# Varying an antibody against a helical face of a Cytophagales protein

The surface covered by this antibody was mostly helical, with a run of acidic side chains lying beside tyrosines and a short nonpolar stretch. It belongs to a plasmid stabilization system protein from Cytophagales, and the binder was an Fv, a pair of heavy and light variable domains.

Target sequence: MNLIWEPDAKEDVRLIYAQLYDHSPALADDWSDELEKKVTTLLNFPEMGRLVPELQIRFIREVFVRRFRLVYQYQDNVVRVLAIRPMGRPLGKI

Starting design: VH: EVQLVESGGGLVQPGGSLRLSCAASGFTLSKYPMNWVRQAPGKGLEWVGQINKKSVLGTTHYAESVKGRFTISRDDSKNSLYLQMNSLKTEDTAVYYCARLIRRAYYGKDYWGQGTTVTVSS VL: DIVMTQTPLSLSVTPGQPASISCKSSQSLLYLGRVNLLNWVLQKPGQSPQRLIYEASNRDSGVPDRFSGSGSGTDFTLKISRVEAEDVGVYYCMQLLSGPTFGQGTKLEIK

Modelled complex:
């Protein structure tokens, strides 16, 4: 099972972590630990995520890390993380 | 068995530069926040700074006393941590420890190196 | 920065007698209303620091039960019920709510 982080998804991690850190370093670390744990689980169960309702594309799914949507593609034994977006807001451009 | 081994300490004049190294074994260094902590002669422990996990792109944070002068970096291929110290002052004289300090003990144990001595004097 | 203040800075104790060290923080260390992010660290003579107590009150592996930590929020205490010769060294409280900061240290000696 191959894991690929799109450059935009890596930047989402950086920005979210920095924002959480400015509020609470302990909270930022908890979020990053939950992110890592969720990704590990996802690599073992790549179809665990629900289909992203806004996109209606069967290879694009999401899982949740705290109040964030981790949007990924699963195809051909590759998990490709496309974006991380806050819950309760429009998904925006992927 | 986990080990952290610091090196690169020595005598340097004020305004000089020095690079400390910390070789880690027994765990993957890039999976944990790593810290530098120093101890001036006869004084207590003082946190210097941290480089965070690779999963959050290795962001760094520094104590105000060293910000702008010290830079923490990591080489994943060598499983090693570095402290670049520039514009050194006499008050930077200390034993420098690298340390894995875990915020929530559920996520692991703390480890400290043996320290390397930096002396900044004329 | 979160300032950590220890008292006393020095103790001289007869073996078998108790010892108590106070640590006060400039801000509450109670994270999410349930976990105090405060550790106690011992540096024995000629050695690197080692963790004794984590999350204010939990003994680390291998730490004798004569060591106990208590407190919450801004006020914390480390107690040694019966001091032994191997307990000599400098005790630090350390907060982990933000970038770590340490108290000044308390030097424990045997009389």
């Amino acid at each position: 099972m191959n894991l690929i982080w799109e450059p935009d998804a890596k930047e989402d991690v950086r920005l979210i972590y920095a924002q959480l850190y400015d509020h609470s370093p302990a909270l930022a670390d908890d979020w990053s630990d939950e992110l890592e744990k969720k990704v590990t689980t996802l690599l073992n169960f790549p179809e665990m995520g629900r289909l992203v309702p806004e996109l209606q594309i069967r290879f694009i799914r999401e899982v949740f890390v705290r109040r964030f949507r981790l949007v990924y593609q699963y195809q051909d034994n590759v998990v490709r993380v496309l974006a991380i977006r806050p819950m309760g807001r429009p998904l925006g451009k992927i | 068995e986990v080990q952290l081994v610091e090196s690169g300490g020595g005598l340097v004049q004020p305004g000089g530069s020095l690079r400390l190294s910390c070789a880690a074994s027994g765990f993957t260094l890039s999976k944990y926040p790593m810290n530098w902590v120093r101890q001036a002669p006869g004084k207590g422990l003082e946190w210097v700074g941290q480089i965070n996990k690779k999963s959050v792109l290795g962001t760094t944070h520094y104590a105000e006393s060293v910000k702008g002068r010290f830079t923490i970096s990591r080489d994943d291929s060598k499983n090693s941590l570095y402290l670049q110290m520039n514009s050194l002052k006499t008050e930077d004289t200390a034993v420098y420890y690298c340390a894995r300090l875990i915020r929530r003990a559920y996520y692991g144990k703390d480890y400290w190196g043996q320290g390397t001595t930096v002396t900044v004097s004329s | 920065d979160i300032v950590m203040t220890q008292t006393p800075l020095s103790l001289s104790v007869t073996p078998g007698q108790p010892a108590s060290i106070s640590c006060k923080s400039s801000q509450s260390l109670l994270y999410l209303g349930r976990v105090n992010l405060l550790n106690w660290v011992l540096q024995k003579p000629g050695q690197s620091p080692q963790r004794l107590i984590y999350e204010a009150s939990n003994r680390d592996s291998g730490v004798p039960d004569r060591f106990s930590g208590s407190g919450s929020g801004t006020d914390f205490t480390l107690k040694i019920s019966r001091v032994e010769a191997e307990d000599v060294g400098v005790y630090y409280c350390m907060q982990l709510l933000s970038g770590p900061t340490f108290g000044q240290g308390t030097k424990l000696e045997i009389k």

All structures and binding changes described here were computed, and none was checked by experiment. Numbering is sequential along each chain, and antibody residues are marked heavy or light.

At the start, the heavy chain's CDR-H2 loop lay against target Lys10, Tyr17, Ser32, Asp33 and Glu36. CDR-H3 and the light chain covered the stretch from target Pro25 to Asp33. Each round was built on and compared with the template, the best design up to that point, beginning with the starting design.

## Round 1: heavy Thr59Ser and light Tyr31Arg

Heavy Thr59Ser with light Tyr31Arg ranked far lower than the template. Heavy Thr59 had only grazed target Tyr17, whereas light Tyr31, in CDR-L1, lay against target Ala26, Leu27 and Asp30 and hydrogen-bonded to Asp30 and the Ala26 backbone. Losing that ring and hydroxyl was the likelier cause, though the variant could not be placed reliably on the target. Neither substitution was kept.

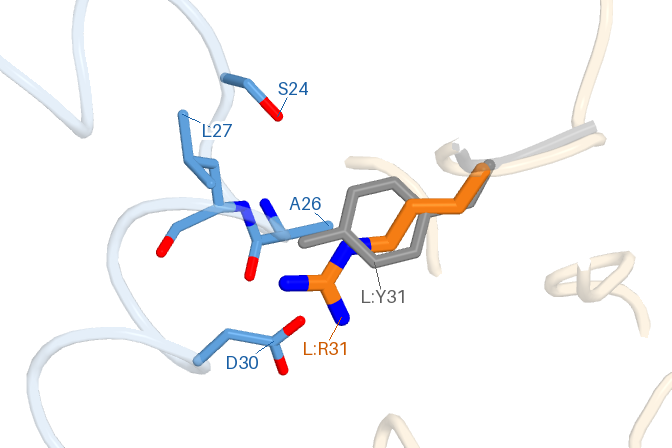
Light Tyr31Arg laid onto the template's pose, with the old side chain gray, the new one orange, and target Ser24, Ala26, Leu27 and Asp30 blue. These views use one predicted model apiece and draw its polar contacts as dashes; the text follows the consensus of the predictions, so the two can differ.

## Round 2: heavy Ser55Asp and heavy Tyr107Trp

Combining heavy Ser55Asp and heavy Tyr107Trp gave a predicted loss, so the template stayed. Heavy Ser55, in CDR-H2, had hydrogen-bonded to target Glu36, while heavy Tyr107, in CDR-H3, rested on target Asp33. An aspartate beside a glutamate could be repelled, and tryptophan needs more room, but the new contacts were uncertain.

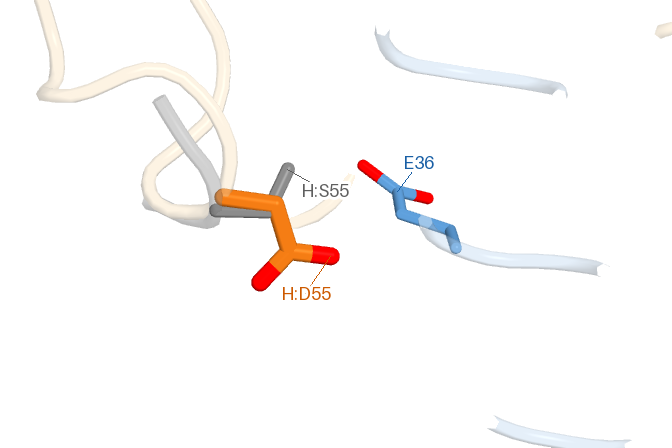
Heavy Ser55Asp overlaid on the template's pose beside target Glu36.

## Round 3: heavy Arg103Glu and heavy Tyr107Ile

With heavy Arg103Glu and heavy Tyr107Ile, predicted binding was greatly reduced, and both were dropped. Heavy Arg103, in CDR-H3, had lain along target Pro25 and Ala26 and formed a salt bridge with Asp29. No dependable pose emerged, but reversing the charge plausibly turned attraction into repulsion, with an unknown contribution from removing the ring beside target Asp33.

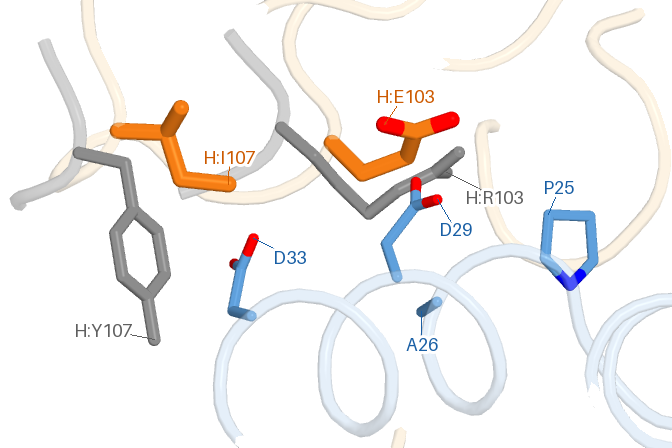
Heavy Arg103Glu and heavy Tyr107Ile with target Pro25, Ala26, Asp29 and Asp33.

## Round 4: heavy Arg103Val

Heavy Arg103Val came out behind in the prediction and was set aside. As a lone substitution, it tied the loss to this position, even though the variant's placement was unclear. Valine is short and uncharged, so it cannot reproduce the salt bridge to target Asp29.

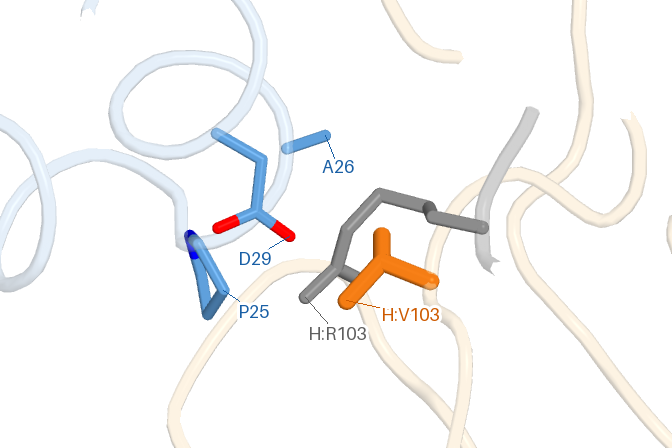
Heavy Arg103Val near target Pro25, Ala26 and Asp29.

## Round 5: heavy Arg103Trp and light Tyr31Arg

The pairing of heavy Arg103Trp and light Tyr31Arg was far inferior by the score, leaving the template in place. The original side chains both touched target Ala26, with the heavy arginine engaging target Asp29 and the light tyrosine target Asp30. The new geometry was unresolved, but charge and aromatic ring apparently could not trade places.

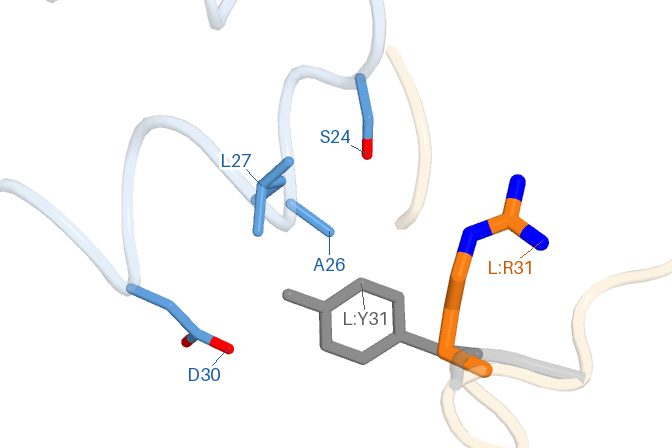
Light Tyr31Arg superimposed on the template's pose with target Ser24, Ala26, Leu27 and Asp30.

## Round 6: heavy Arg103Ser and light Tyr31Lys

Heavy Arg103Ser plus light Tyr31Lys produced a large predicted loss and went no further. Serine has no charge to offer target Asp29. Lysine might pair with target Asp30, but it lacks the flat ring that had covered Ala26 and Leu27. Without a trustworthy model of the complex, these explanations remained inferences.

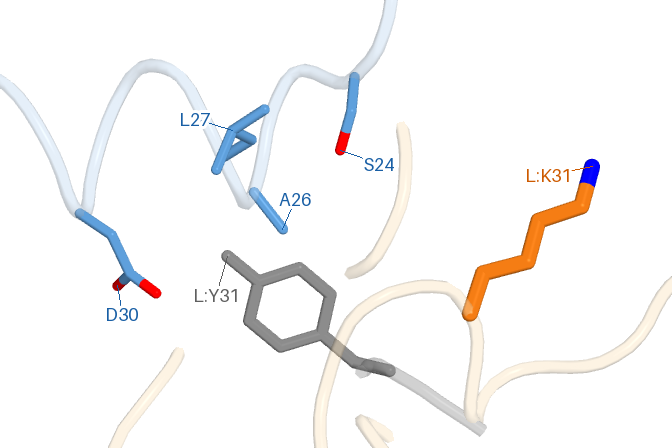
Light Tyr31Lys laid onto the template's pose near target Ser24, Ala26, Leu27 and Asp30.

## Round 7: heavy Val56Ala and light Tyr31Val

The variant carrying heavy Val56Ala and light Tyr31Val ranked much lower and was discarded. Heavy Val56, in CDR-H2, had nestled against target Tyr17 and Ser32. Both replacements were smaller, and valine could not supply the light tyrosine's side-chain hydrogen bonds. Contact may have thinned at both sites, although the pose was uncertain.

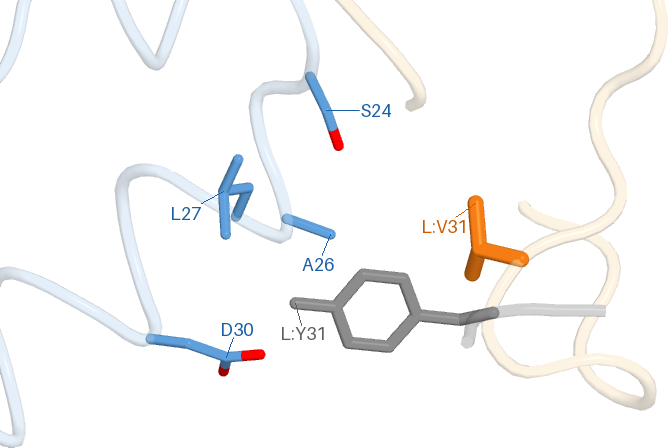
Light Tyr31Val with target Ser24, Ala26, Leu27 and Asp30.

## Round 8: heavy Val56Thr

Predicted binding was reduced by heavy Val56Thr, and the template held. Threonine has nearly the shape of valine but exchanges a methyl group for a hydroxyl. Its contacts could not be assigned, yet the result suggested that the spot beside target Tyr17 favors a nonpolar group, since burying a hydroxyl without a partner is costly.

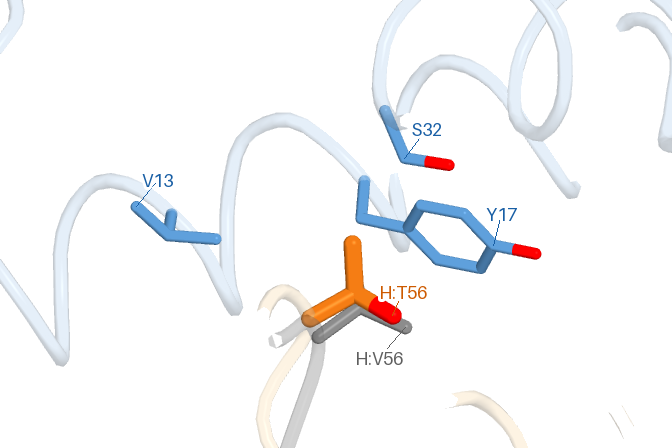
Heavy Val56Thr among target Val13, Tyr17 and Ser32.

## Round 9: heavy Val56Ile and heavy Arg103Phe

Together, heavy Val56Ile and heavy Arg103Phe were inferior by the score and were not retained. Isoleucine added nonpolar bulk at the position facing target Tyr17, while phenylalanine removed the charge that had paired with target Asp29. The missing salt bridge could explain the loss, but the pose was doubtful and isoleucine's own effect unknown.

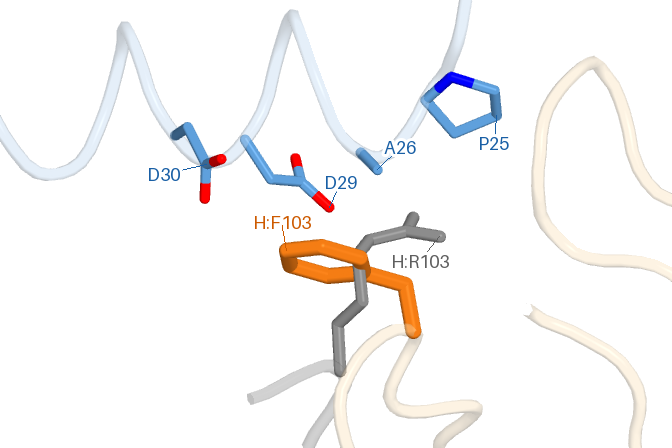
Heavy Arg103Phe beside target Pro25, Ala26, Asp29 and Asp30.

## Round 10: heavy Lys53Arg and light Tyr31Val

Heavy Lys53Arg with light Tyr31Val fell far behind in the prediction, so neither carried forward. Heavy Lys53, in CDR-H2, had touched target Ser32 and formed salt bridges with Asp33 and Glu36. Arginine preserves that charge, which made the missing light tyrosine the stronger suspect, though there was no reliable structure to check.

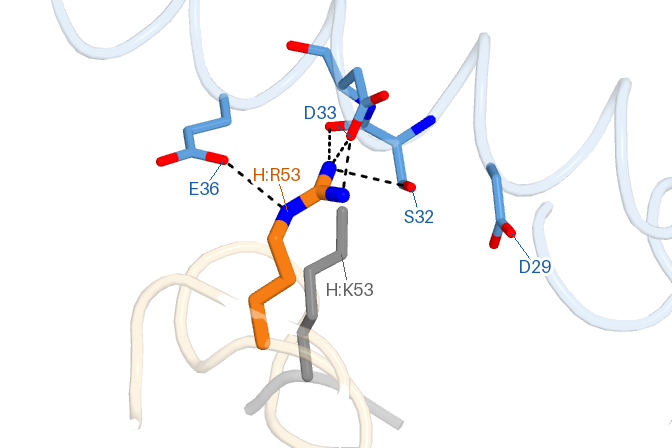
Heavy Lys53Arg with target Asp29, Ser32, Asp33 and Glu36.

## Round 11: heavy Arg104Ser

Heavy Arg104Ser ranked lower, and the arginine stayed. This CDR-H3 residue had only brushed target Asp30, and the serine variant could not be positioned with confidence, so direct contacts did not explain the loss. A positive charge may help at longer range over such an acidic surface.

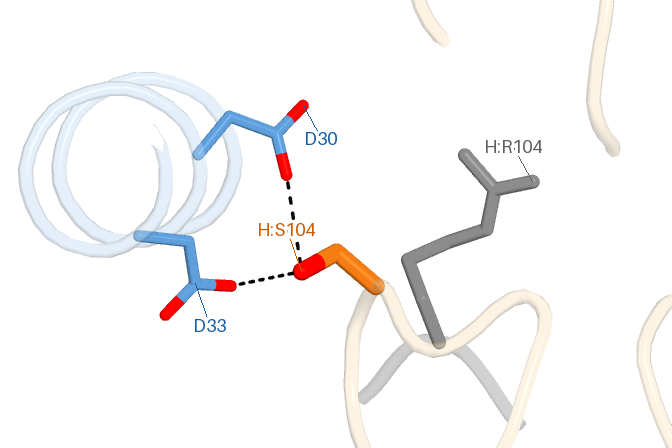
Heavy Arg104Ser near target Asp30 and Asp33.

## Round 12: heavy Arg103Tyr and heavy Arg104Tyr

Introducing heavy Arg103Tyr and heavy Arg104Tyr brought a large predicted loss, and the template was unchanged. The pair stripped CDR-H3 of the positive charges facing target Asp29 and Asp30. Where the tyrosines would settle was unclear, but their hydroxyls were presumably poor replacements for those charges.

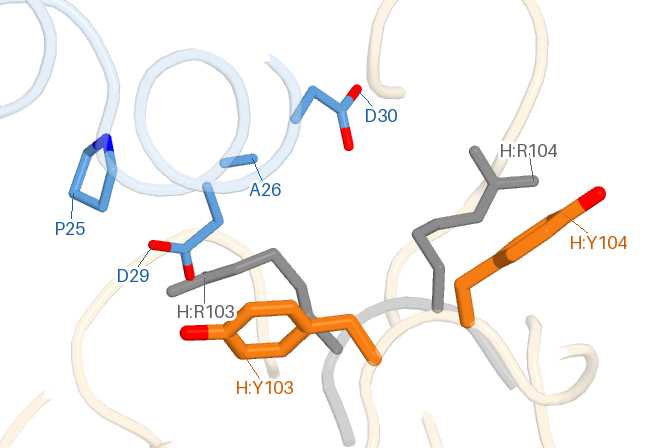
Heavy Arg103Tyr and heavy Arg104Tyr overlaid on the template's pose with target Pro25, Ala26, Asp29 and Asp30.

## Round 13: heavy Arg104Tyr and light Leu97Ser

Heavy Arg104Tyr and light Leu97Ser reduced predicted binding and were left out. Light Leu97, in CDR-L3, had made only glancing contact with target Pro25 and Ala26, as heavy Arg104 had with target Asp30. Those slight contacts and an unsettled pose explained little, although the lost charge echoed round 11.

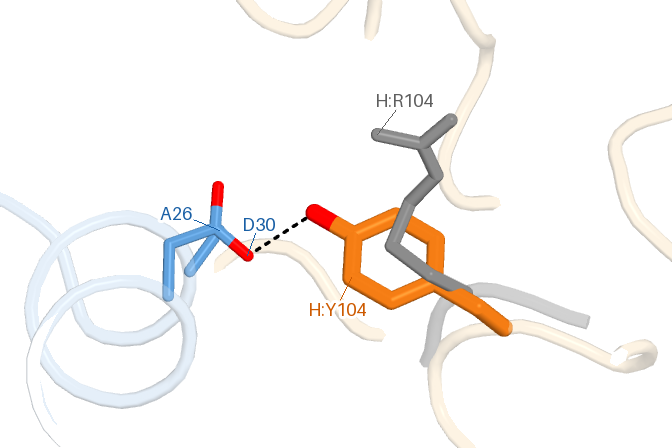
Heavy Arg104Tyr beside target Ala26 and Asp30.

## Round 14: heavy Tyr107Val and light Tyr31Pro

With heavy Tyr107Val and light Tyr31Pro, the design came out behind in the prediction and was not adopted. The variant lacked the rings that had met target Asp33 and target Ala26, Leu27 and Asp30. Proline has no hydroxyl and might also reshape CDR-L1, though the model was too uncertain to show this.

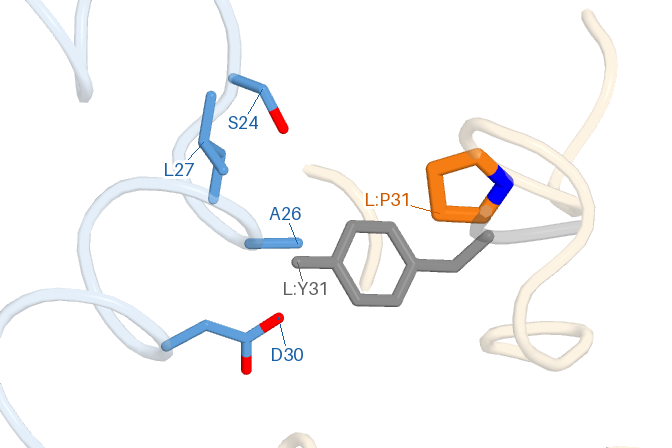
Light Tyr31Pro near target Ser24, Ala26, Leu27 and Asp30.

## Round 15: heavy Ser55Thr and light Tyr31Val

Heavy Ser55Thr alongside light Tyr31Val ranked far lower, so the starting design remained the template. Threonine retained a hydroxyl that could in principle reach target Glu36, but its contacts were undetermined. Light Tyr31Val had now accompanied large predicted losses with three different partners, which implicated it without isolating it.

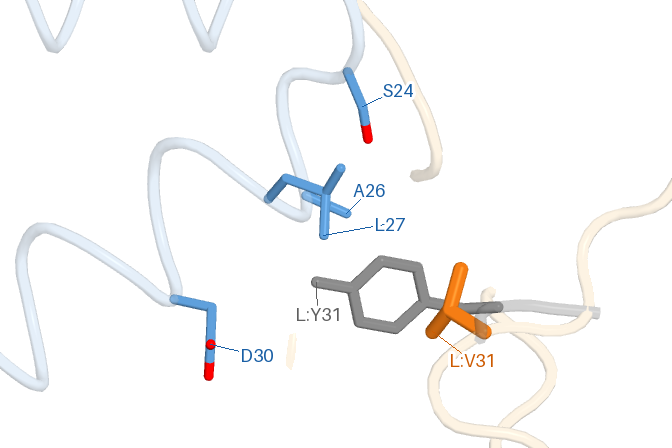
Light Tyr31Val beside target Ser24, Ala26, Leu27 and Asp30.

## Round 16: heavy Ser55Ile and heavy Leu57Met

Heavy Ser55Ile with heavy Leu57Met ranked far higher and became the template. Heavy Ser55 had contacted only target Glu36. Isoleucine gave up the hydrogen bond but stayed against that residue while reaching target Trp5, Leu35 and Val39. Heavy Met57 preserved the leucine's contact with target Lys10 and extended to Val13.

Nearby, heavy Val56 also gained contact with target Val13, while heavy Lys53 lost its salt bridge to target Glu36. Covering more hydrophobic surface probably outweighed the polar losses, although the share owed to each substitution could not be separated.

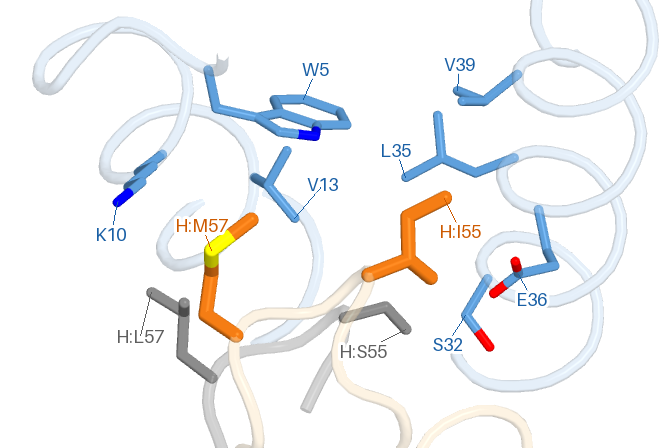
Heavy Ser55Ile and heavy Leu57Met with target Trp5, Lys10, Val13, Ser32, Leu35, Glu36 and Val39.

## Round 17: light Gly99Asn

Light Gly99Asn improved predicted binding over the new template and was carried forward. The glycine, in CDR-L3, had scarcely reached target Tyr21, whereas asparagine sat against it and formed a hydrogen bond. Heavy Gln50 gained a hydrogen bond to the same tyrosine. An amide likely suited this spot because it can donate to or accept from a tyrosine hydroxyl.

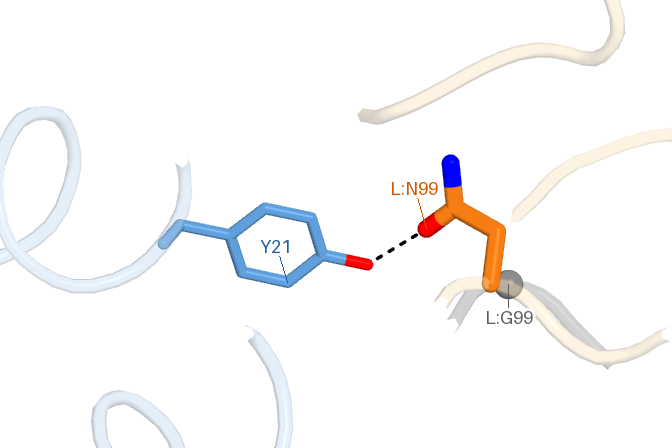
Light Gly99Asn next to target Tyr21.

## Round 18: heavy Asn52Ser and heavy Tyr107Ser

Heavy Asn52Ser and heavy Tyr107Ser gave a predicted gain, and both were kept. In the current template, heavy Asn52 of CDR-H2 hydrogen-bonded to target Tyr17 and Asp29. Serine lost those bonds but still leaned on Tyr17. Heavy Tyr107 by then had no consistent partner on the target, and its replacement hydrogen-bonded to target Asp33.

Elsewhere, heavy Met57 reached target Arg14 and heavy Tyr106 hydrogen-bonded to target Asp30. Heavy Gln50 lost its bond to target Tyr21, and heavy Lys53 its contact with target Ser32. The smaller side chains may have let the loops settle more favorably, but neither was tested alone.

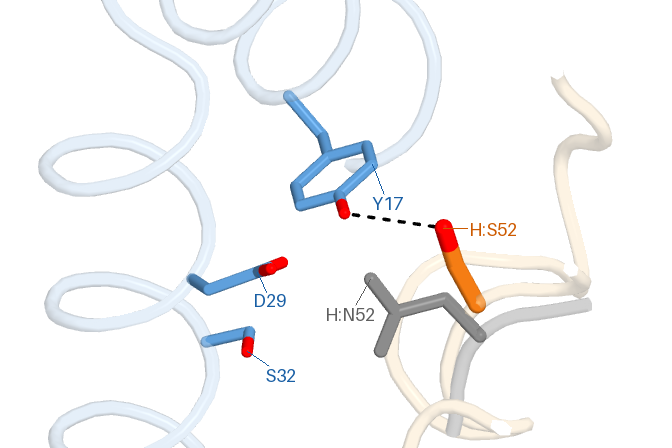
Heavy Asn52Ser among target Tyr17, Asp29 and Ser32.

## The final design

The round 18 variant was the best overall and ranked far higher than the start. It carried heavy Asn52Ser, Ser55Ile, Leu57Met and Tyr107Ser, together with light Gly99Asn. Its confidently predicted interface included salt bridges from heavy Lys31 to target Glu36, from heavy Lys53 to target Asp33 and once again Glu36, and from heavy Arg104 to target Asp30. The backbones of light Leu97 and target Ala26 were also hydrogen-bonded.

Final sequence: VH: EVQLVESGGGLVQPGGSLRLSCAASGFTLSKYPMNWVRQAPGKGLEWVGQISKKIVMGTTHYAESVKGRFTISRDDSKNSLYLQMNSLKTEDTAVYYCARLIRRAYSGKDYWGQGTTVTVSS VL: DIVMTQTPLSLSVTPGQPASISCKSSQSLLYLGRVNLLNWVLQKPGQSPQRLIYEASNRDSGVPDRFSGSGSGTDFTLKISRVEAEDVGVYYCMQLLSNPTFGQGTKLEIK

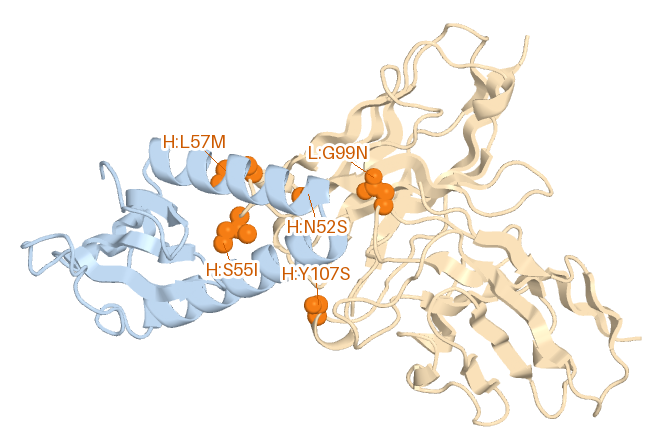
The whole final complex, with the target pale blue, the binder pale orange and the side chains that differ from the start as orange spheres.

## What this target wants from a binder

The predictions favored positive charge along target Asp29, Asp30, Asp33 and Glu36, supplied by arginines at heavy 103 and 104 and lysines at heavy 31 and 53. They also favored tyrosine at light 31, with its ring and hydroxyl serving target Ala26, Leu27 and Asp30, although it was only ever replaced alongside another substitution.

In CDR-H2, the preferred set was nonpolar: heavy Ile55 against target Trp5 and Leu35, heavy Val56 against target Val13 and Tyr17, and heavy Met57 along target Lys10, Val13 and Arg14. Small polar residues completed the interface, with light Asn99 at target Tyr21 and, as a pair, heavy Ser52 and Ser107 at target Tyr17 and Asp33.

The rankings argued against neutralizing either of those CDR-H3 arginines, replacing light Tyr31 or putting a hydroxyl at heavy 56. On the weaker evidence of paired substitutions, they also disfavored acidic side chains at heavy 55 and 103, where they would face the target's own carboxylates.